# Reshaping an antibody against a Spo0E family phosphatase

The target is the Spo0E family sporulation regulatory protein-aspartic acid phosphatase from Senegalia massiliensis.

Target sequence: MFLNYKMKSLLIVEGVKMKINEKINIFRDELNYLISINANYYEIYKLSIYIDSLILEYYREIKKNKSS

Starting antibody Fv, numbered sequentially along each chain: VH: QVHLQQSGAELLRPGTSVKMSCKASGYSFTYYYIGWTKQRPGHGLEWIGDILSEIDSTNYNEKFKGKATLTADKSSSTAYMQFSSLTSEDSAIYYCARRGISKESRNRFDYWGQGTSVTVSS VL: DIILTQDELSNPVTSGESVSISCRSSKSLVNSNGNNLLNWFLQRPGQSPQLLIYLASNRDSGVSDRFSGSGSGTDFTLEISRVKAEDVGVYYCQQALQGTPTFGGGTKLEIK

Computed backbone of the complex, before any changes:
């Protein structure tokens, strides 16, 4: 899980980053919670994939806004 | 205004199944868990499981694995619970309740539906 | 795993009095952040449960300041001051430390 180190490299950008970043932070906290209680592996896996998809969406939004 | 509306009372025969619903309004449905509890007279409250529809994440009480199936429909903001192989022990009031995913809301079921009464005839 | 034990109230309470409801946990409810993951609910006759207190001591929005939660670790108390008829019902404590939330057996409050 490399979500925290990747998020640290994505500092403040734009208002779109604020909303997507809020999602990433909220679900990262949920992931850490599920791990701490030894939740079902598949639920942890699904959540980690979802967070990765949010991070990719964040990168796409940053690229789109820079080219405008 | 947050509101959870549950489906109506059910009278069922042993060995059949039932699917009850919990329709949510007044908030962003996909970012909150919907949890389900069972209450039999004299037995208090028992957590069955919950679902987070944004990612189809489910958590089940081990006691209810294989018995309960939780699903959700994001487009209608509705959570469902299906019980299989009904027995008289399944006669109870079933509640849905929401809980959040943030640190501040994860640990509380702050809004509850009105309950669905299930009676399994013997 | 986590068992919550609630004592019965020995007698109906006189309106206007204060009452304490206890909840004891078989395991400490303190998480890694130092929070006590214990909630209190009231279920009035014929109604669904209502959240009163979360994180042991925080009142939920709209809950009367007559309700006060305290305690830490394994021992928790709900205080109800100036008990009114509307407070009649069953009070449940609930833990959220483990992935499977569990409820206490309930404490019935009656007014004579």

None of these binders was made or tested, so all structures and outcomes are predictions.

## 1. Heavy-chain 33, light-chain 99

The first variant swaps heavy-chain tyrosine 33 to phenylalanine and light-chain glycine 99 to serine, in a starting design with no reliable pose. Flag on this pair: a predicted affinity loss. The variant has no reliable pose either, so contacts offer no explanation.

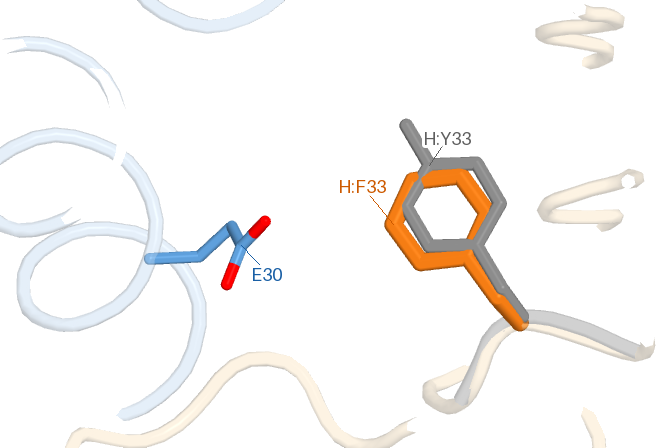
Heavy-chain tyrosine 33 to phenylalanine near target Glu30, with the old binder overlaid on the new pose (old side chain gray, new orange, target blue). Dashes in these pictures mark polar contacts in a single prediction; a bond that most other predictions lack is treated as absent in the text.

## 2. Heavy-chain 56 and 58

Consider heavy-chain aspartate 56 and threonine 58, both to asparagine, again from that uncertain start. Predicted affinity is about unchanged. Both asparagines merely graze target Lys46, and the starting sequence remains the working design.

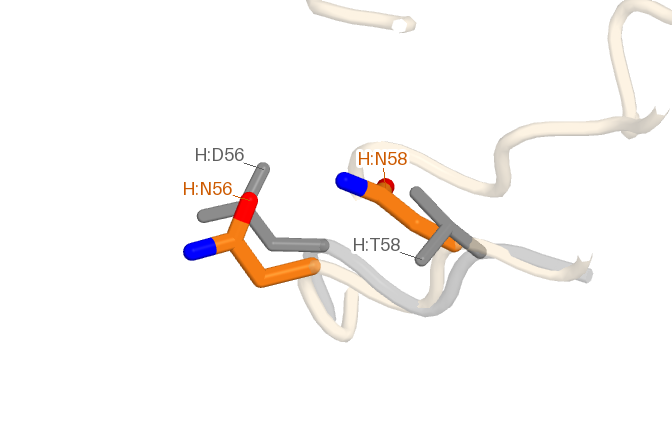
Heavy-chain aspartate 56 and threonine 58 to asparagine, with the old binder overlaid on the new pose.

## 3. Heavy-chain 28, 55 and 101

Heavy-chain serine 28 to aspartate, isoleucine 55 to valine and isoleucine 101 to leucine are evaluated together, with no known contacts beforehand. The predicted call is strongly favorable, and this becomes the working design.

Val55 rests against target Phe27, Lys46, Leu47 and Tyr50, and Leu101 against target Ile26, Phe27 and Glu30. Asp28 makes no lasting contact. A closer fit to this largely hydrophobic surface may help, though no swap is isolated.

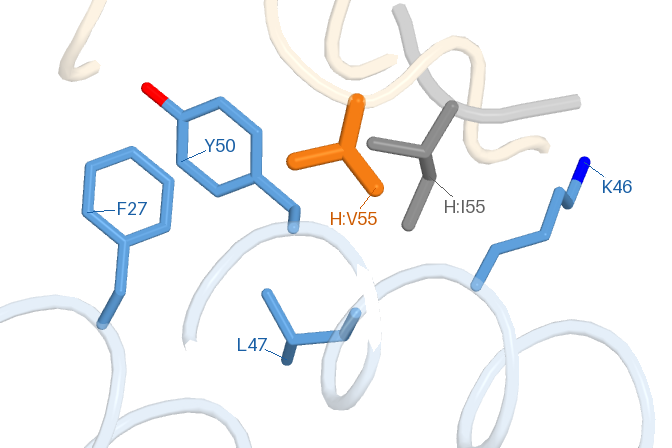
Heavy-chain isoleucine 55 to valine, with target Phe27, Lys46, Leu47 and Tyr50.

## 4. Heavy-chain 31 and 99

Heavy-chain tyrosine 31, lying against target Lys23, Ile26 and Phe27, goes to arginine. Heavy-chain arginine 99, grazing target Glu30, goes to tyrosine. Flag on these swaps: a large predicted affinity loss. No dependable pose remains. Arginine may sit poorly beside hydrophobic residues and a positive lysine.

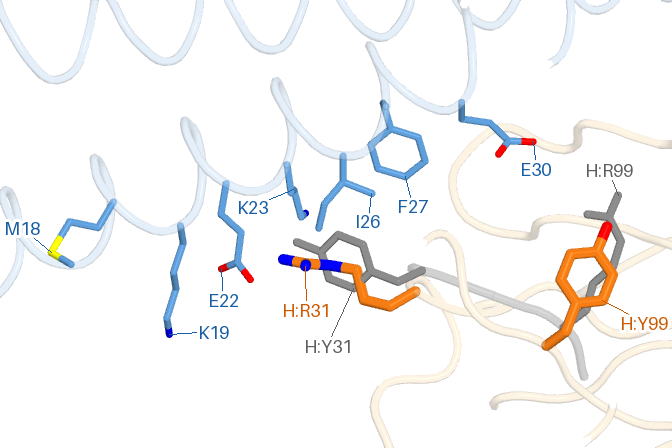
Heavy-chain tyrosine 31 to arginine and arginine 99 to tyrosine, with target residues including Lys23, Ile26, Phe27 and Glu30.

## 5. Heavy-chain 54 and 106

Consider heavy-chain glutamate 54 to leucine and arginine 106 to lysine. Glu54 salt-bridges target Lys23 and both hydrogen-bonds and packs with Tyr50. Arg106 engages the target's Asp29 backbone, Glu30 charge and Tyr33 ring.

Predicted affinity falls sharply, and the pose becomes uncertain. Lysine keeps its charge, but leucine cannot replace glutamate's polar bonds, making it the likelier culprit.

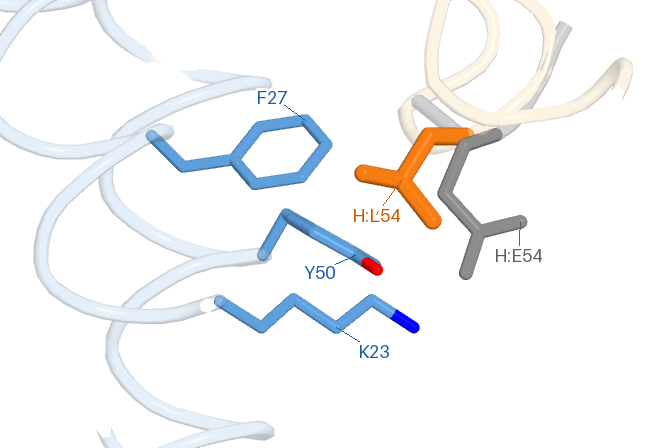
Heavy-chain glutamate 54 to leucine, overlaid on the earlier pose, with target Lys23, Phe27 and Tyr50.

## 6. Heavy-chain 55 and 101, light-chain 60

Heavy-chain valine 55 and leucine 101, both beside target Phe27, return to isoleucine, while noncontacting light-chain aspartate 60 becomes phenylalanine. The predicted call is strongly unfavorable.

Ile101 keeps the same partners, but Ile55 loses target Phe27 and Lys46, and heavy-chain Thr30 also leaves Phe27. The extra carbon at 55 may spoil the fit.

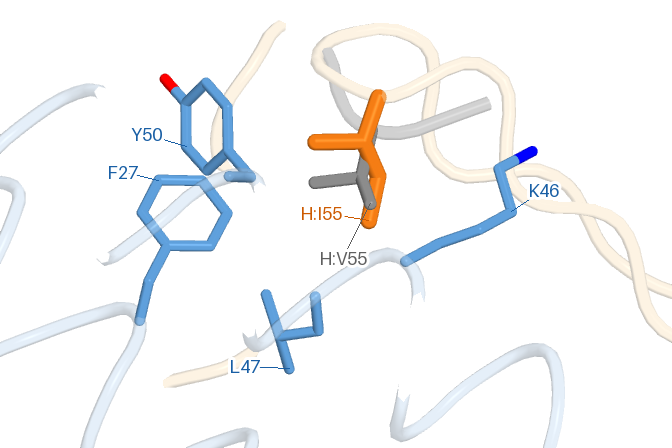
Heavy-chain valine 55 to isoleucine, with target Phe27, Lys46, Leu47 and Tyr50.

## 7. Heavy-chain 54 and 106

Heavy-chain glutamate 54 again becomes leucine, now with arginine 106 to isoleucine. They salt-bridge target Lys23 and Glu30, respectively. Flag on this pair: a large predicted affinity loss, with no trustworthy pose. Suspicion falls on the shared Leu54, though it is never tried alone.

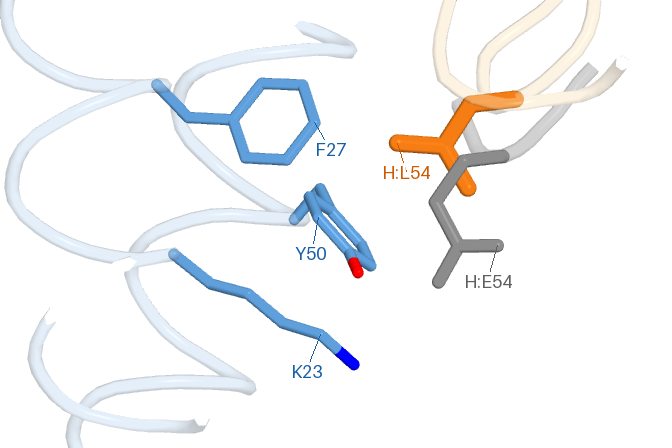
Heavy-chain glutamate 54 to leucine, with target Lys23, Phe27 and Tyr50.

## 8. Heavy-chain 28 and 107

Consider heavy-chain aspartate 28 to histidine and asparagine 107 to tryptophan. Asp28 has no stable partner, while Asn107 hydrogen-bonds target Tyr33. Predicted affinity is much lower.

His28 stays free, and Trp107 keeps the bond and adds packing. However, the pose shifts and heavy-chain Glu54 loses its bridge to target Lys23, which may outweigh the added contact.

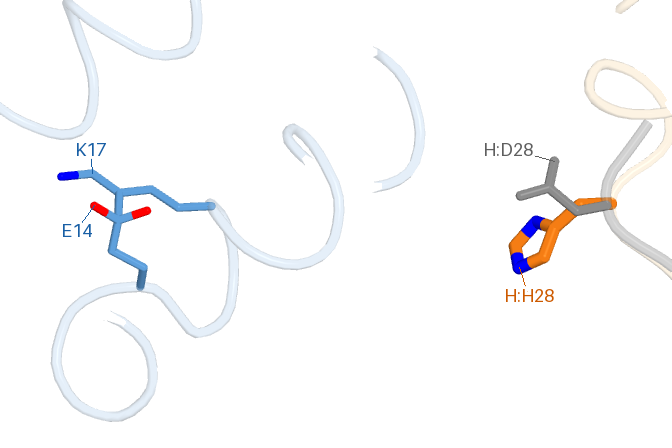
Heavy-chain aspartate 28 to histidine, with target Glu14 and Lys17.

## 9. Heavy-chain 55, 101 and 103

This variant swaps heavy-chain valine 55 to isoleucine and leucine 101 to valine, both against target Phe27, plus noncontacting lysine 103 to proline. The predicted call is strongly unfavorable, and no clear pose emerges. Altered packing or a proline-constrained loop could be responsible.

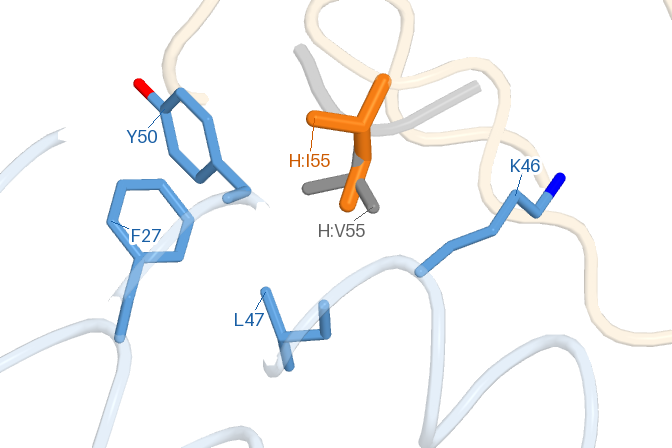
Heavy-chain valine 55 to isoleucine, with target Phe27, Lys46, Leu47 and Tyr50.

## 10. Heavy-chain 33 and 98

Heavy-chain tyrosine 33, which hydrogen-bonds and leans on target Glu30, becomes glutamate. Heavy-chain arginine 98, with no regular partner, becomes lysine. Flag on these swaps: a large predicted affinity loss. The pose is unresolved, plausibly because the new glutamate repels Glu30.

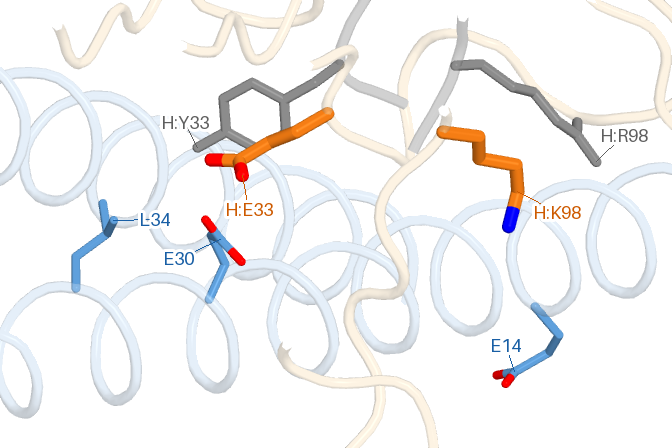
Heavy-chain tyrosine 33 to glutamate and arginine 98 to lysine, with target Glu14, Glu30 and Leu34.

## 11. Heavy-chain 54 and 101

Consider heavy-chain glutamate 54 to aspartate and leucine 101 to methionine. Glu54 holds target Lys23 and Tyr50, while Leu101 covers Ile26, Phe27 and Glu30. Predicted affinity is essentially level, and the working design stays.

Asp54 keeps both partners, suggesting that the carboxylate matters more than its reach. Met101 loses target Ile26, and hydrogen bonds to target Glu43 disappear, at little apparent cost.

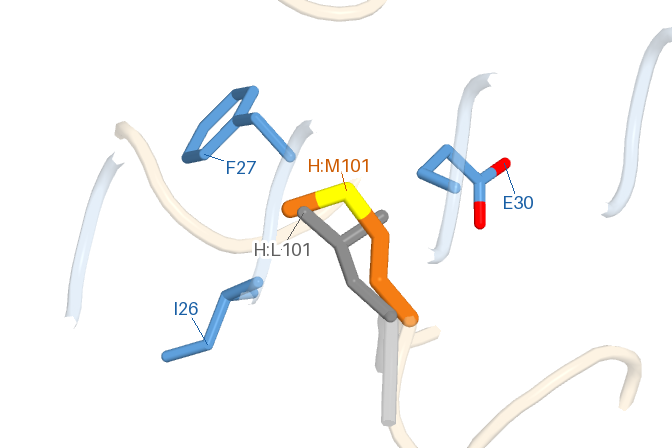
Heavy-chain leucine 101 to methionine, with target Ile26, Phe27 and Glu30.

## 12. Heavy-chain 56 and 101

Heavy-chain aspartate 56, whose backbone hydrogen-bonds target Lys46, and leucine 101, against target Ile26, Phe27 and Glu30, both become tyrosine. The predicted call is strongly unfavorable. No convincing pose survives, perhaps because a ring crowds the space that leucine or methionine fills.

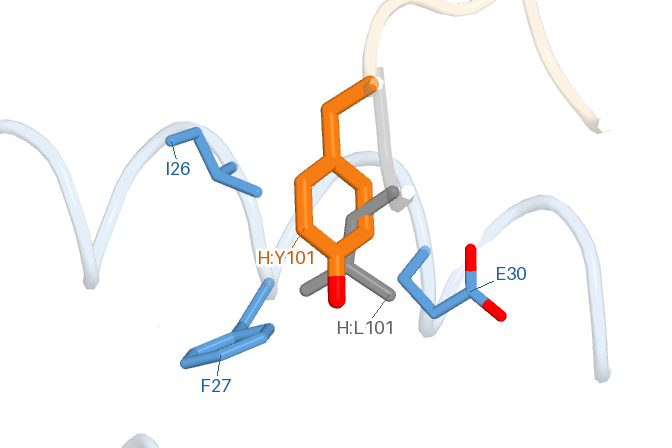
Heavy-chain leucine 101 to tyrosine, with target Ile26, Phe27 and Glu30.

## 13. Heavy-chain 31, light-chain 96

Heavy-chain tyrosine 31, against target Lys23, Ile26 and Phe27, becomes valine. Light-chain alanine 96, brushing target Tyr33, becomes leucine. Flag on this pair: a predicted affinity gain, and a new working design.

Leu96 still only brushes Tyr33, while Val31 nestles against target Met18, Lys23 and Ile26. Heavy-chain Asp28 now hydrogen-bonds the Met18 backbone and Thr30 bonds Lys23, although Val55 loses some packing. The smaller valine may let this loop settle closer.

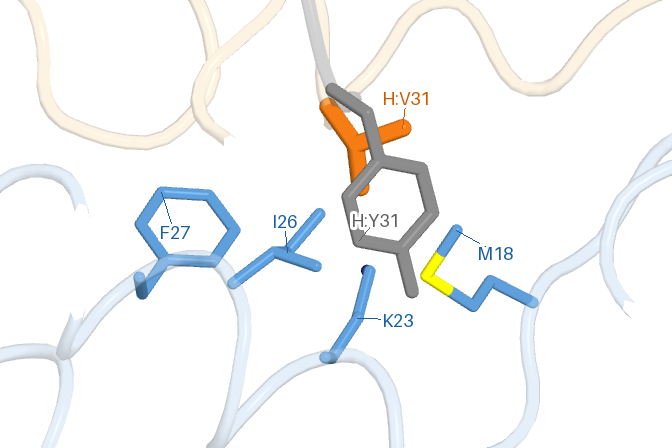
Heavy-chain tyrosine 31 to valine, with target Met18, Lys23, Ile26 and Phe27.

## 14. Heavy-chain 26, 31 and 57

Consider heavy-chain glycine 26 to asparagine, valine 31 to isoleucine and serine 57 to tyrosine. Respectively, they graze target Val16, pack against Met18, Lys23 and Ile26, and hydrogen-bond Glu43. Predicted affinity is lowered.

Asn26 has no steady partner, and Tyr57 trades its bond for packing on target Leu34 and Glu43. Ile31 makes only glancing contacts, and heavy-chain Asp28 loses its bond to Met18. Added bulk may hold the loop away.

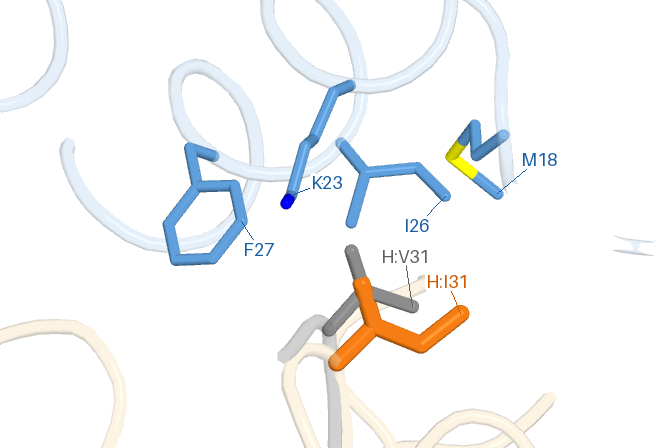
Heavy-chain valine 31 to isoleucine, with target Met18, Lys23, Ile26 and Phe27.

## 15. Heavy-chain 106 and 107

Heavy-chain arginine 106, engaging target Asp29, Glu30 and Tyr33, becomes asparagine. Heavy-chain asparagine 107, now without a stable contact, becomes alanine. The predicted call is favorable, and both swaps join the working design.

Asn106 keeps only the Tyr33 packing, and Ala107 stays free. Heavy-chain Arg99 takes over the salt bridge to target Glu30, Leu101 gains a backbone hydrogen bond with it, and Asn59 replaces Ser57 at target Glu43. Smaller side chains may allow this rearrangement.

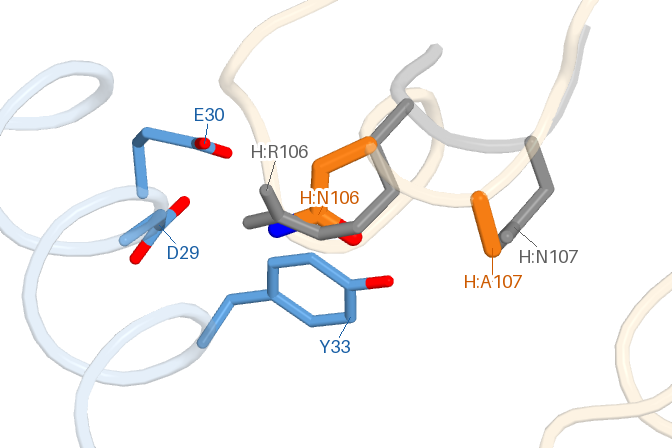
Heavy-chain arginine 106 to asparagine and asparagine 107 to alanine, with target Asp29, Glu30 and Tyr33.

## 16. Heavy-chain 55 and 108, light-chain 98

Heavy-chain valine 55, against target Tyr50, becomes tyrosine. Two noncontacting residues also change: heavy-chain arginine 108 to tyrosine and light-chain glutamine 98 to glycine. Flag on this trio: a predicted affinity loss.

Tyr55 adds target Lys46 and Leu47, the other two stay free, and heavy-chain Ser102 loses target Ile26. These contacts do not clearly explain the drop.

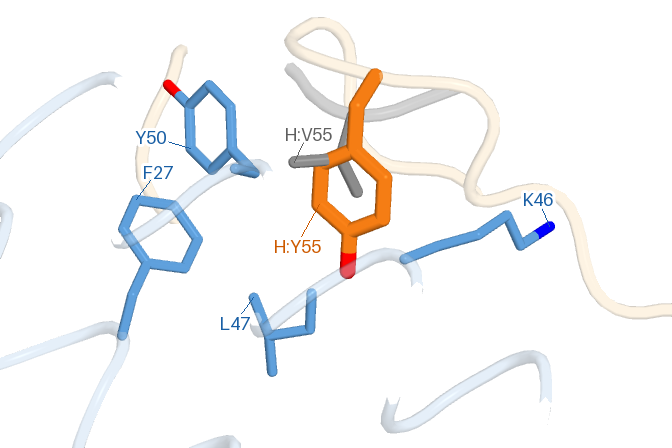
Heavy-chain valine 55 to tyrosine, with target Phe27, Lys46, Leu47 and Tyr50.

## What the predictions favor

The best design is variant 15, which also carries the swaps from variants 3 and 13. It is predicted to bind far better than the start, with moderate confidence in its interface.

Final sequence: VH: QVHLQQSGAELLRPGTSVKMSCKASGYDFTVYYIGWTKQRPGHGLEWIGDILSEVDSTNYNEKFKGKATLTADKSSSTAYMQFSSLTSEDSAIYYCARRGLSKESNARFDYWGQGTSVTVSS VL: DIILTQDELSNPVTSGESVSISCRSSKSLVNSNGNNLLNWFLQRPGQSPQLLIYLASNRDSGVSDRFSGSGSGTDFTLEISRVKAEDVGVYYCQQLLQGTPTFGGGTKLEIK

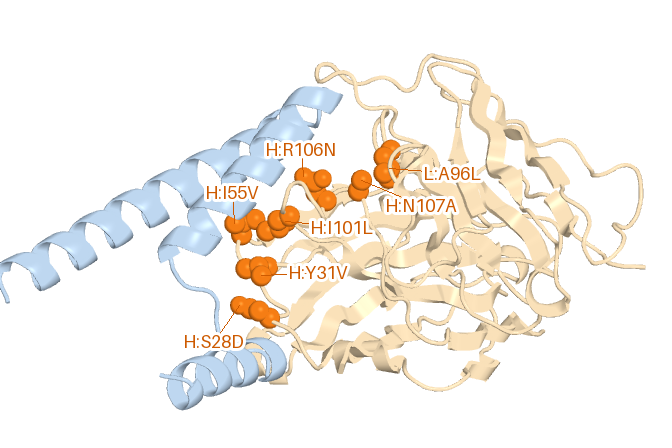
The final complex, with the target pale blue, the binder pale orange and side chains changed from the start as orange spheres.

The predictions favor modest hydrophobic side chains over the target's Ile26, Phe27 and Tyr50: valine at heavy-chain 31 and 55, and leucine or perhaps methionine at 101. Polar partners complete the fit. An acid at heavy-chain 54 meets target Lys23 and Tyr50, heavy-chain Tyr33 and Arg99 meet Glu30, and Asp28 bonds the Met18 backbone. Small residues appear to suit heavy-chain 106 and 107. At the edge, light-chain Asn31 and Ser32 hydrogen-bond target Ser36, while Leu37 and Leu97 cover target Tyr33 and Ile37.

The predictions disfavor losing the acid at heavy-chain 54, putting arginine at 31 or glutamate at 33, and adding bulk at 55, 101 or 107. Since every swap came with others, these preferences remain inferences.